# Substitutions in a nanobody designed against competence protein TfoX

The target was competence protein TfoX from Bacteroidota: MNQLDESGFIALTRMPNIGITLAEHLHEAGIKNPEEFRSIGSEKAFLRIQALMPDACLSQLYALEGAIQGIRWHSLDHGRKEELRFFYNQLNPSSL

The starting nanobody, numbered sequentially rather than by an antibody scheme, was: EVQLVESGGGLVQAGGSLRLSCVASGILDDDHVMAWYRQPPGNERDWVATIVDGIIGYADSVKGRFTVSRDNAKNTLYLQMNSLEPEDTATYYCWDFDRRIWGQGTLVTVSS

This is the structural model for those sequences.
């Protein structure tokens, strides 16, 4: 593990809602630090995580968005939660 | 409008192999999230595999037997299916997560 990867991982875990497990998922998905994470956004970050871990759930998507906004995911605006729910539901195309 | 067209399906005996293609009429790049799904007769569509950048995820039921690859110069996504089993019988679809479009599907039938 190089020093940049280690410091980026630690910085991710300092974001709201991001514990060790979700930071590991971000790293496995090629998102190594908060700057990359904010640049890619919650929706695309979630897509990458889901590609590796099909069990990824809506609460993880909320956690990612809250982290980018710097708030607890329970504090996300209702309208933003509905947008994320709509996005999440469209990722399950089995119900065509 | 971008379209996805799957091909390469057919009838194959158990233990055999097939290679499916999904040709996009629009540009694909490594940042584009693409996936393979399959719909067994009379059932819902099931996730098979996803590719984004250099990251590939597989469903447990196909891991080790199926391989996804992408040729961006040809706007084509591939699914190499080895050691096929009757349970793999399904219509196979490619899915573009970013554009939210499906292909029309290609039927794979695996006989015992």

All structures and effects on binding described here were computed, not measured.

## Gly57 to Glu and Phe97 to Asn

The nanobody mutant carrying Gly57 to Glu and Phe97 to Asn was predicted to bind worse than the starting design. Phe97 in CDR3 had rested against target Leu47 and Leu91, whereas Gly57 in CDR2 had no consistent partner. A small amide would cover those leucines poorly, but the mutant could not be placed reliably, and either substitution might have been responsible.

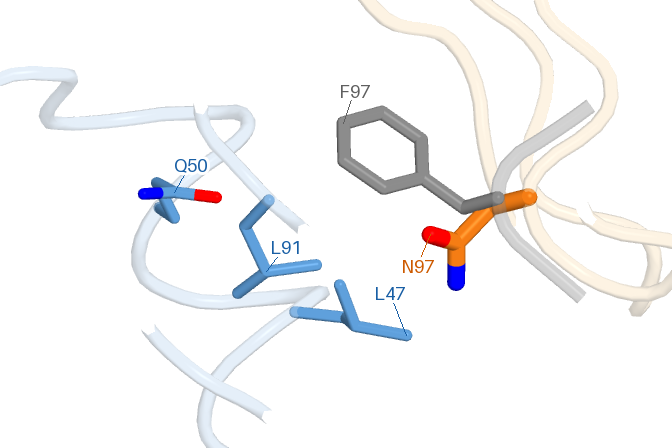
Phe97 to Asn is overlaid on the earlier pose, with the old side chain gray, the new one orange, and target Leu47, Gln50 and Leu91 blue. In every panel, a dashed line is a polar contact in that particular model; the description keeps to bonds found in a majority of the models.

## Ile55 to His

Predicted binding was essentially unchanged by Ile55 to His, which was not adopted. This CDR2 isoleucine had made nonpolar contact with target Ala29 and Leu52. The position of the more polar histidine was uncertain, so the contacts did not explain the tolerance.

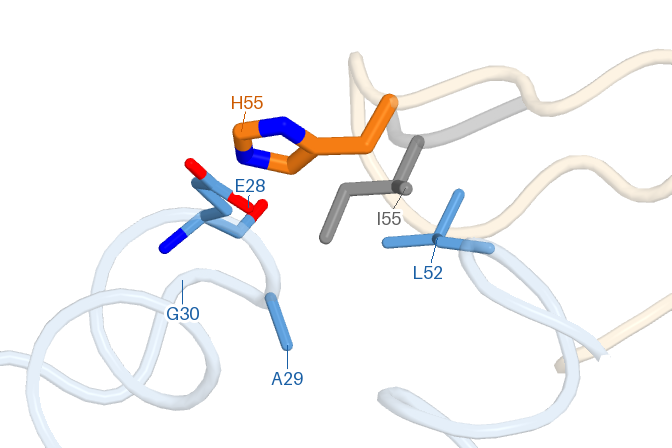
Ile55 to His is shown beside target Glu28, Ala29, Gly30 and Leu52.

## Ile55 to Asn, Ile56 to Val and Phe97 to Leu

Combining Ile55 to Asn, Ile56 to Val and Phe97 to Leu reduced predicted binding. Ile55 and Phe97 had both covered hydrophobic patches, while Ile56 only grazed target Leu52. Each substitution removed nonpolar surface, a plausible cost, although no dependable pose emerged to confirm it.

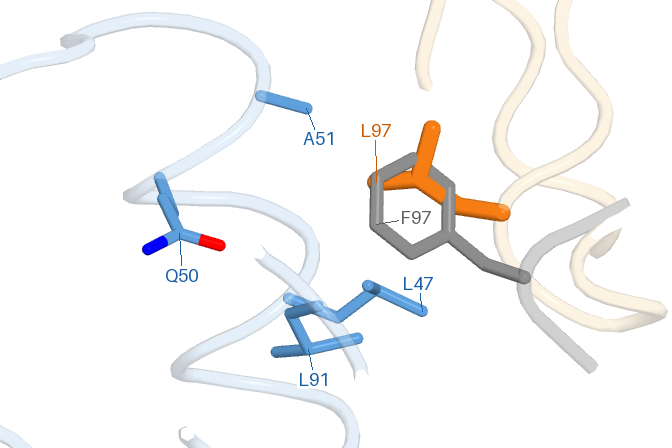
Phe97 to Leu is shown with target Leu47, Gln50, Ala51 and Leu91.

## Arg100 to Lys

Arg100 to Lys in CDR3 was predicted to be harmless but offered no gain. Arginine had lain against target Gln90 and hydrogen-bonded to it, whereas lysine merely brushed target Phe86. Elsewhere, binder Tyr37 gained a hydrogen bond to the backbone of target Leu91, and binder Ile55 met target Arg48, perhaps offsetting the loss. The starting sequence remained the working design.

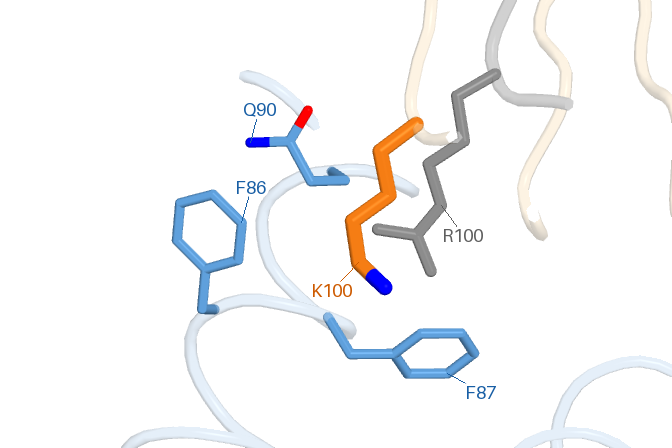
Arg100 to Lys appears near target Phe86, Phe87 and Gln90.

## Asp53 to Gly, Phe97 to Tyr and Arg100 to Tyr

Together, Asp53 to Gly, Phe97 to Tyr and Arg100 to Tyr improved predicted binding, and this mutant became the working design. Gly53 in CDR2 gave up the aspartate's salt bridge to target Arg48 and found no lasting partner. Tyr97 retained the contact with target Leu47 but lay against Ala51 instead of Leu91. Tyr100 still leaned on target Gln90, without the arginine's hydrogen bond.

Tyrosine offers a broad ring with a polar tip, which may suit a helical surface that mixes aliphatic and amide side chains. Glycine may also have relaxed CDR2, but the individual contributions could not be separated.

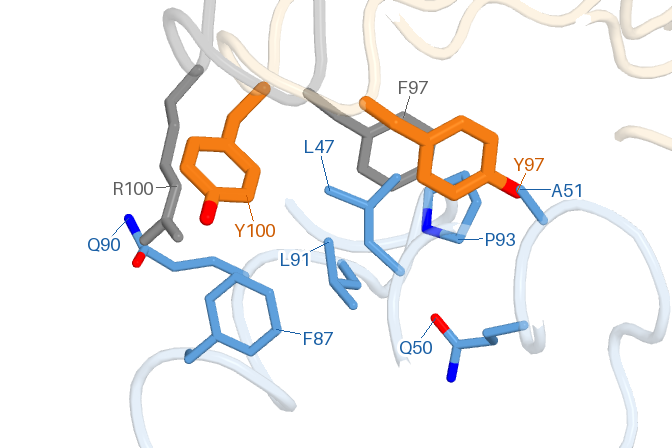
Phe97 to Tyr and Arg100 to Tyr are shown with target residues including Leu47, Ala51, Gln90 and Leu91.

## Tyr100 to Ser

With Tyr100 to Ser, the nanobody was less likely to bind, by the model. Serine was probably too short to replace the ring against target Gln90, though the mutant's placement was unresolved. Tyr100 stayed.

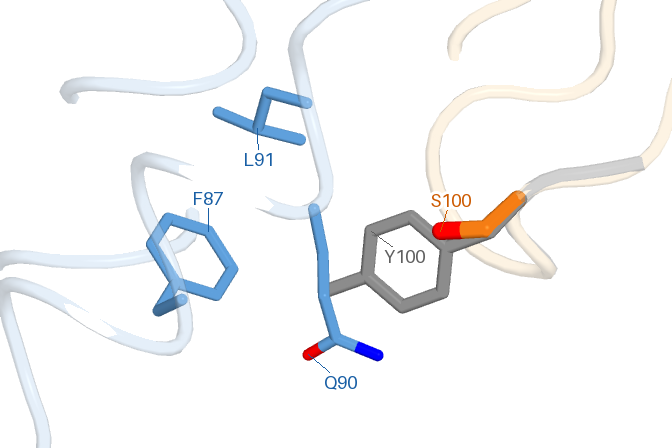
Tyr100 to Ser is overlaid on the earlier pose near target Phe87, Gln90 and Leu91.

## Val52 to Ile

Val52 to Ile in CDR2 was predicted to be helpful and entered the working design. Both side chains nestled against target Arg48 and Leu52. Isoleucine preserves valine's β-branch and adds one carbon, so it probably filled the same space more completely.

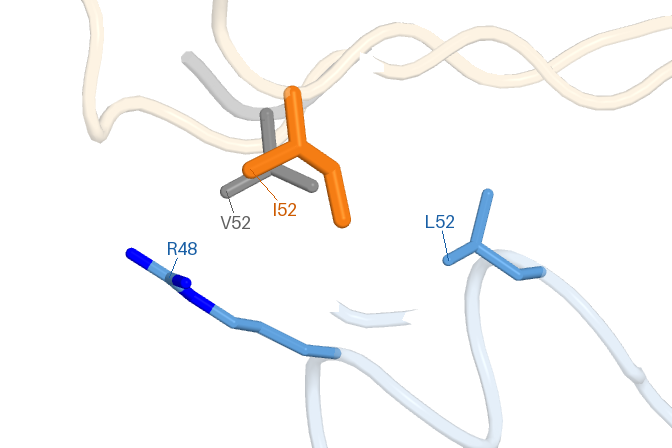
Binder Val52 to Ile is shown against target Arg48 and Leu52.

## Ile52 to Trp

Ile52 to Trp greatly reduced predicted binding. Isoleucine had fitted against target Arg48 and Leu52, but the tryptophan mutant had no well-defined pose. A site that accepted one extra carbon may have lacked room for a rigid indole.

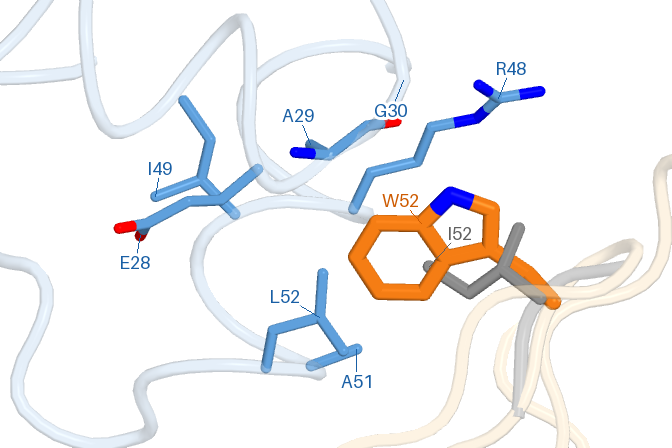
Binder Ile52 to Trp is overlaid on the earlier pose amid target residues including Ala29, Arg48 and Leu52.

## Gly57 to Ile

The Gly57 to Ile mutant was far inferior by the score. Glycine had made only glancing contact with target Leu52, and its replacement left the complex uncertain. The branched side chain may have obstructed close approach or disfavored a backbone conformation available to glycine.

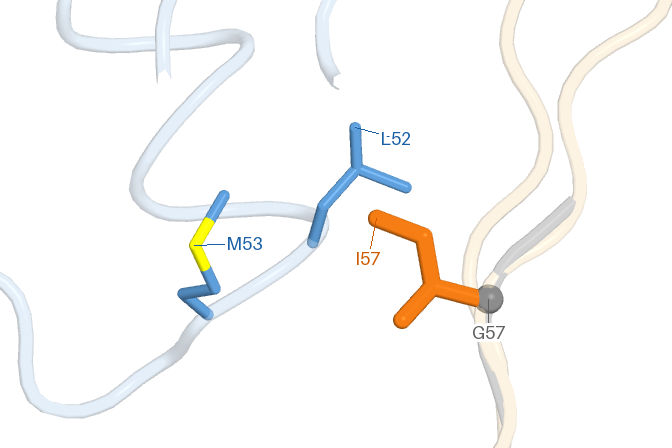
Gly57 to Ile is superimposed on the earlier pose beside target Leu52 and Met53.

## Ile56 to Pro, Asp98 to Glu and Tyr100 to Trp

A mutant with Ile56 to Pro, Asp98 to Glu and Tyr100 to Trp was predicted to bind much worse. In the working design, Ile56 skimmed target Leu52, Asp98 formed a salt bridge with target Lys44, and Tyr100 covered target Gln90 and Leu91. The new contacts could not be established. Proline might have distorted CDR2, or tryptophan crowded the target helix, but no substitution was isolated.

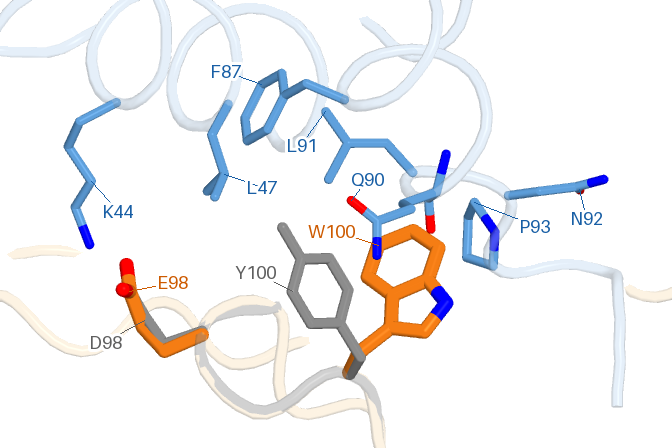
Tyr100 to Trp and Asp98 to Glu are overlaid on the earlier pose, with target residues including Lys44, Gln90 and Leu91.

## Tyr97 to Phe and Tyr100 to Val

Predicted binding fell sharply with Tyr97 to Phe and Tyr100 to Val. Lacking the hydroxyl, Phe97 kept target Leu47 but lost Ala51. Val100 scarcely reached target Gln90, where tyrosine had spanned both Gln90 and Leu91. The thinner CDR3 contact offered a likely explanation, without showing which substitution cost more, and both tyrosines were retained.

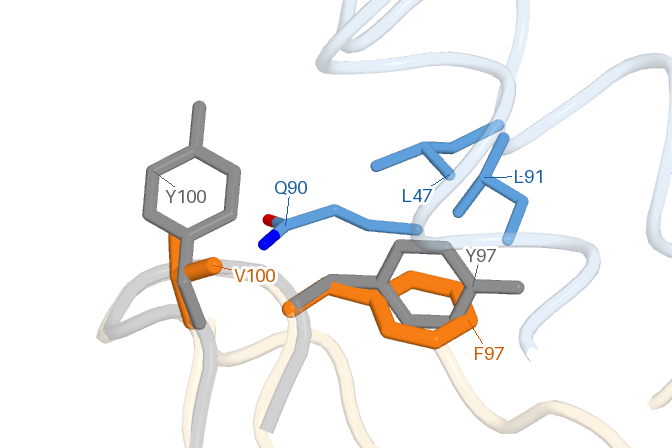
Tyr97 to Phe and Tyr100 to Val appear near target Leu47, Gln90 and Leu91, with the old binder overlaid on the new pose.

## Asp31 to Glu, Gly57 to Leu and Tyr97 to Leu

By the model, Asp31 to Glu, Gly57 to Leu and Tyr97 to Leu together made binding much less likely. Asp31 in CDR1 had formed a salt bridge with target Arg48, and Tyr97 had covered target Leu47 and Ala51. No trustworthy pose was obtained. The earlier isoleucine result made the loss of Gly57 a suspect, though the longer acid and the missing ring could also have contributed.

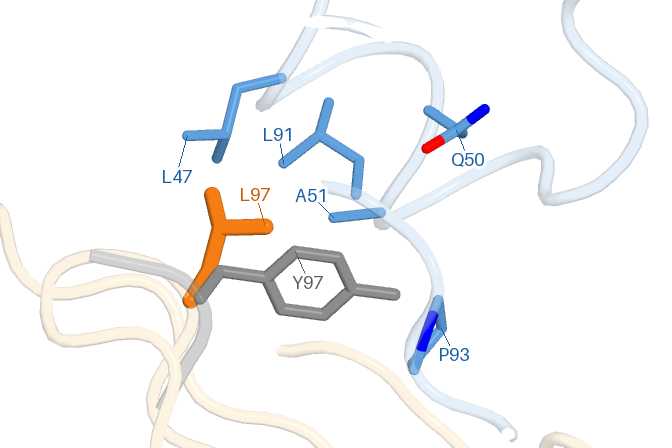
Tyr97 to Leu is superimposed on the earlier pose among target residues including Leu47, Ala51 and Leu91.

## Ile56 to Leu and Asp98 to Glu

The mutant pairing Ile56 to Leu with Asp98 to Glu was superior by the score and became the working design. Leu56 still only grazed target Leu52, and Glu98 in CDR3 preserved the salt bridge to target Lys44. Glutamate's longer reach may have eased that pairing, but the unchanged contacts did not explain the gain. Glu98 had also appeared in the mutant with Pro56 and Trp100, illustrating how an unfavorable combination can conceal an acceptable substitution.

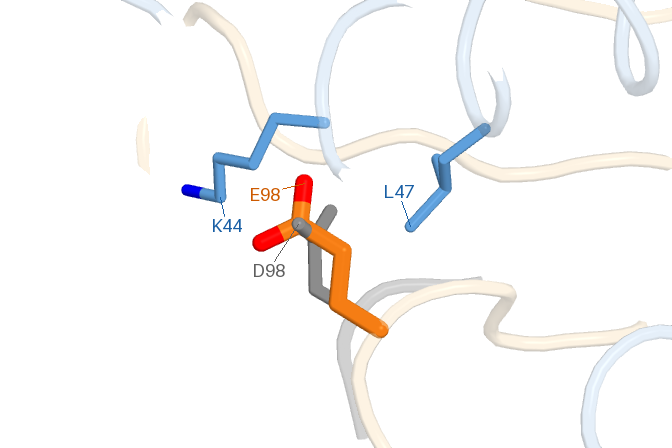
Asp98 to Glu is shown with target Lys44 and Leu47.

## Gly57 to Thr

Gly57 to Thr was predicted to be very harmful. Glycine had lightly touched target Leu52, while the mutant could not be positioned with confidence. Threonine is smaller and more polar than isoleucine, so their shared outcome suggested a constraint of space or backbone shape rather than polarity.

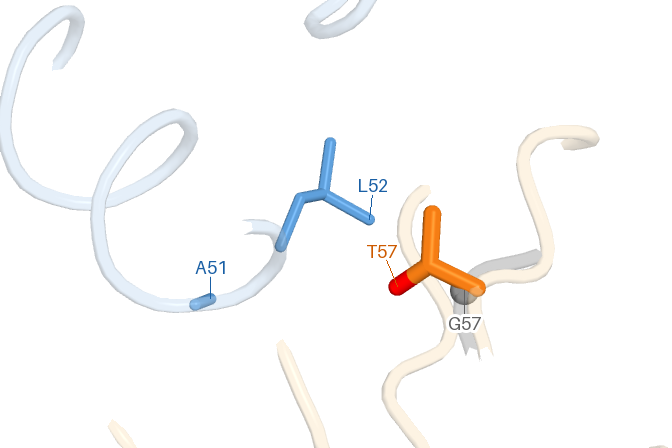
Gly57 to Thr is overlaid on the earlier pose beside target Ala51 and Leu52.

## Ile55 to Tyr, Leu56 to Glu and Gly57 to Glu

Predicted binding was greatly reduced by Ile55 to Tyr, Leu56 to Glu and Gly57 to Glu. This CDR2 stretch had faced target Leu52, with Ile55 also meeting target Ala29. Its new arrangement was uncertain, but carboxylates would be poor partners for that nonpolar patch, and losing the glycine might alone have sufficed.

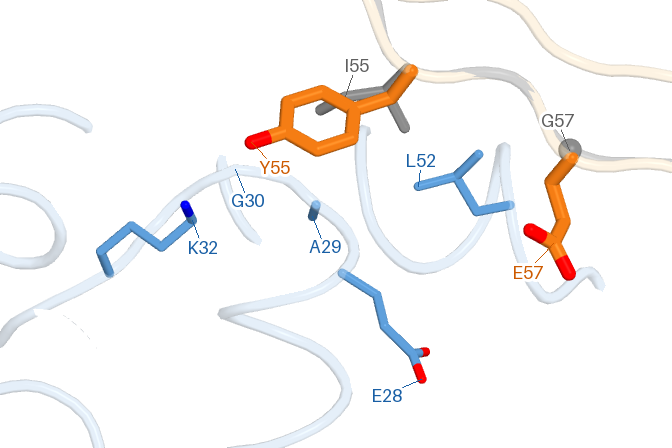
Ile55 to Tyr and Gly57 to Glu are overlaid on the earlier pose near target residues including Glu28, Ala29 and Leu52.

## Leu56 to Ile and Gly57 to Phe

Leu56 to Ile with Gly57 to Phe gave a mutant predicted to bind far worse. Both positions had been in marginal contact with target Leu52, and no reliable pose remained. Because earlier working designs had carried Ile56, phenylalanine was the more probable cause.

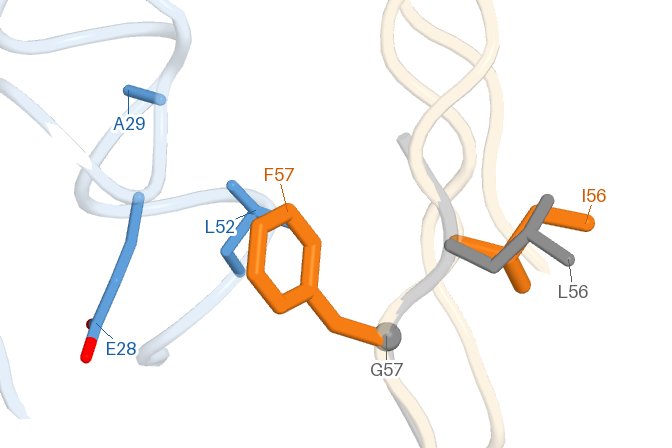
Gly57 to Phe and Leu56 to Ile are superimposed on the earlier pose with target Glu28, Ala29 and Leu52.

## Tyr97 to Ala

The Tyr97 to Ala mutant was inferior by the score and was set aside. Alanine still touched target Leu47 but no longer reached Ala51, suggesting that the value of tyrosine lay partly in spanning neighboring turns of that helix.

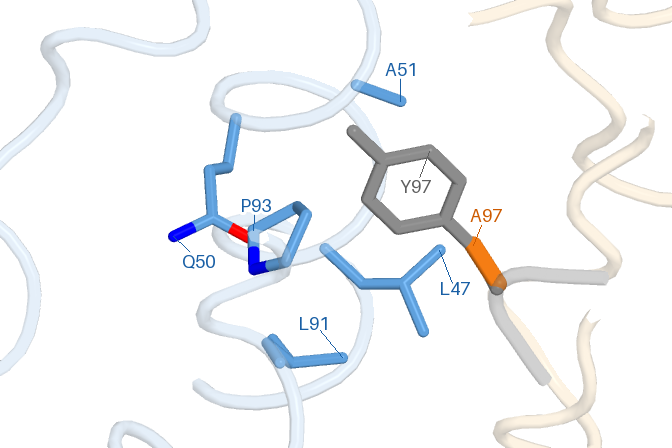
Tyr97 to Ala is shown with target residues including Leu47, Gln50 and Ala51.

## The resulting design and the preferences of TfoX

The best design overall carried Val52 to Ile, Asp53 to Gly, Ile56 to Leu, Phe97 to Tyr, Asp98 to Glu and Arg100 to Tyr. It was predicted to bind far better than the starting nanobody, with a confidently modelled interface.

Its sequence was: EVQLVESGGGLVQAGGSLRLSCVASGILDDDHVMAWYRQPPGNERDWVATIIGGILGYADSVKGRFTVSRDNAKNTLYLQMNSLEPEDTATYYCWDYERYIWGQGTLVTVSS

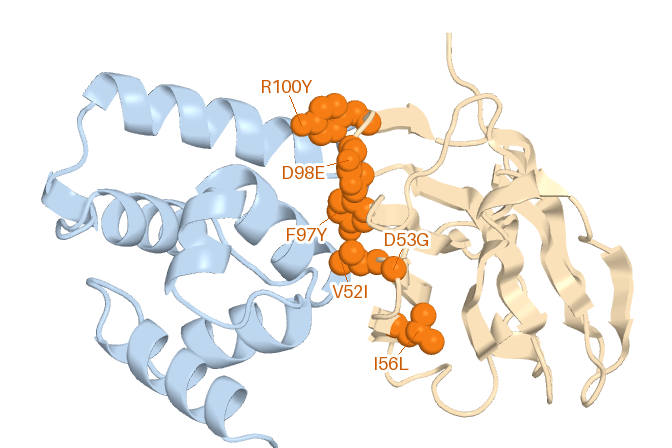
The whole final complex shows the target in pale blue and the binder in pale orange, with side chains that differ from the start as orange spheres.

The predictions favored a largely nonpolar binding face supplemented by acidic side chains, with binder Asp31 paired to target Arg48 and binder Glu98 to target Lys44. Several unvaried positions supported it. Binder Val33 met target Leu47, Trp47 met target Leu52 and Pro54, and Thr50 hydrogen-bonded to the backbone of target Ala51. Binder Tyr37, Trp95 and Trp102 gathered around target Pro93, with Trp102 also hydrogen-bonding to its backbone.

In CDR3, the predictions favored tyrosine at position 97, across target Leu47 and Ala51, and at position 100, across target Gln90 and Leu91. In CDR2, they favored a medium-sized aliphatic residue, isoleucine, at position 52 and glycine at 57. Ile55 covered target Ala29 and Leu52, although histidine there scored similarly, and position 56 accepted leucine or isoleucine. The changes to avoid, by the model, were small side chains at binder positions 97 and 100, tryptophan at 52, and replacement of Gly57, since every mutant lacking that glycine was predicted to bind worse despite its minimal contact with the target.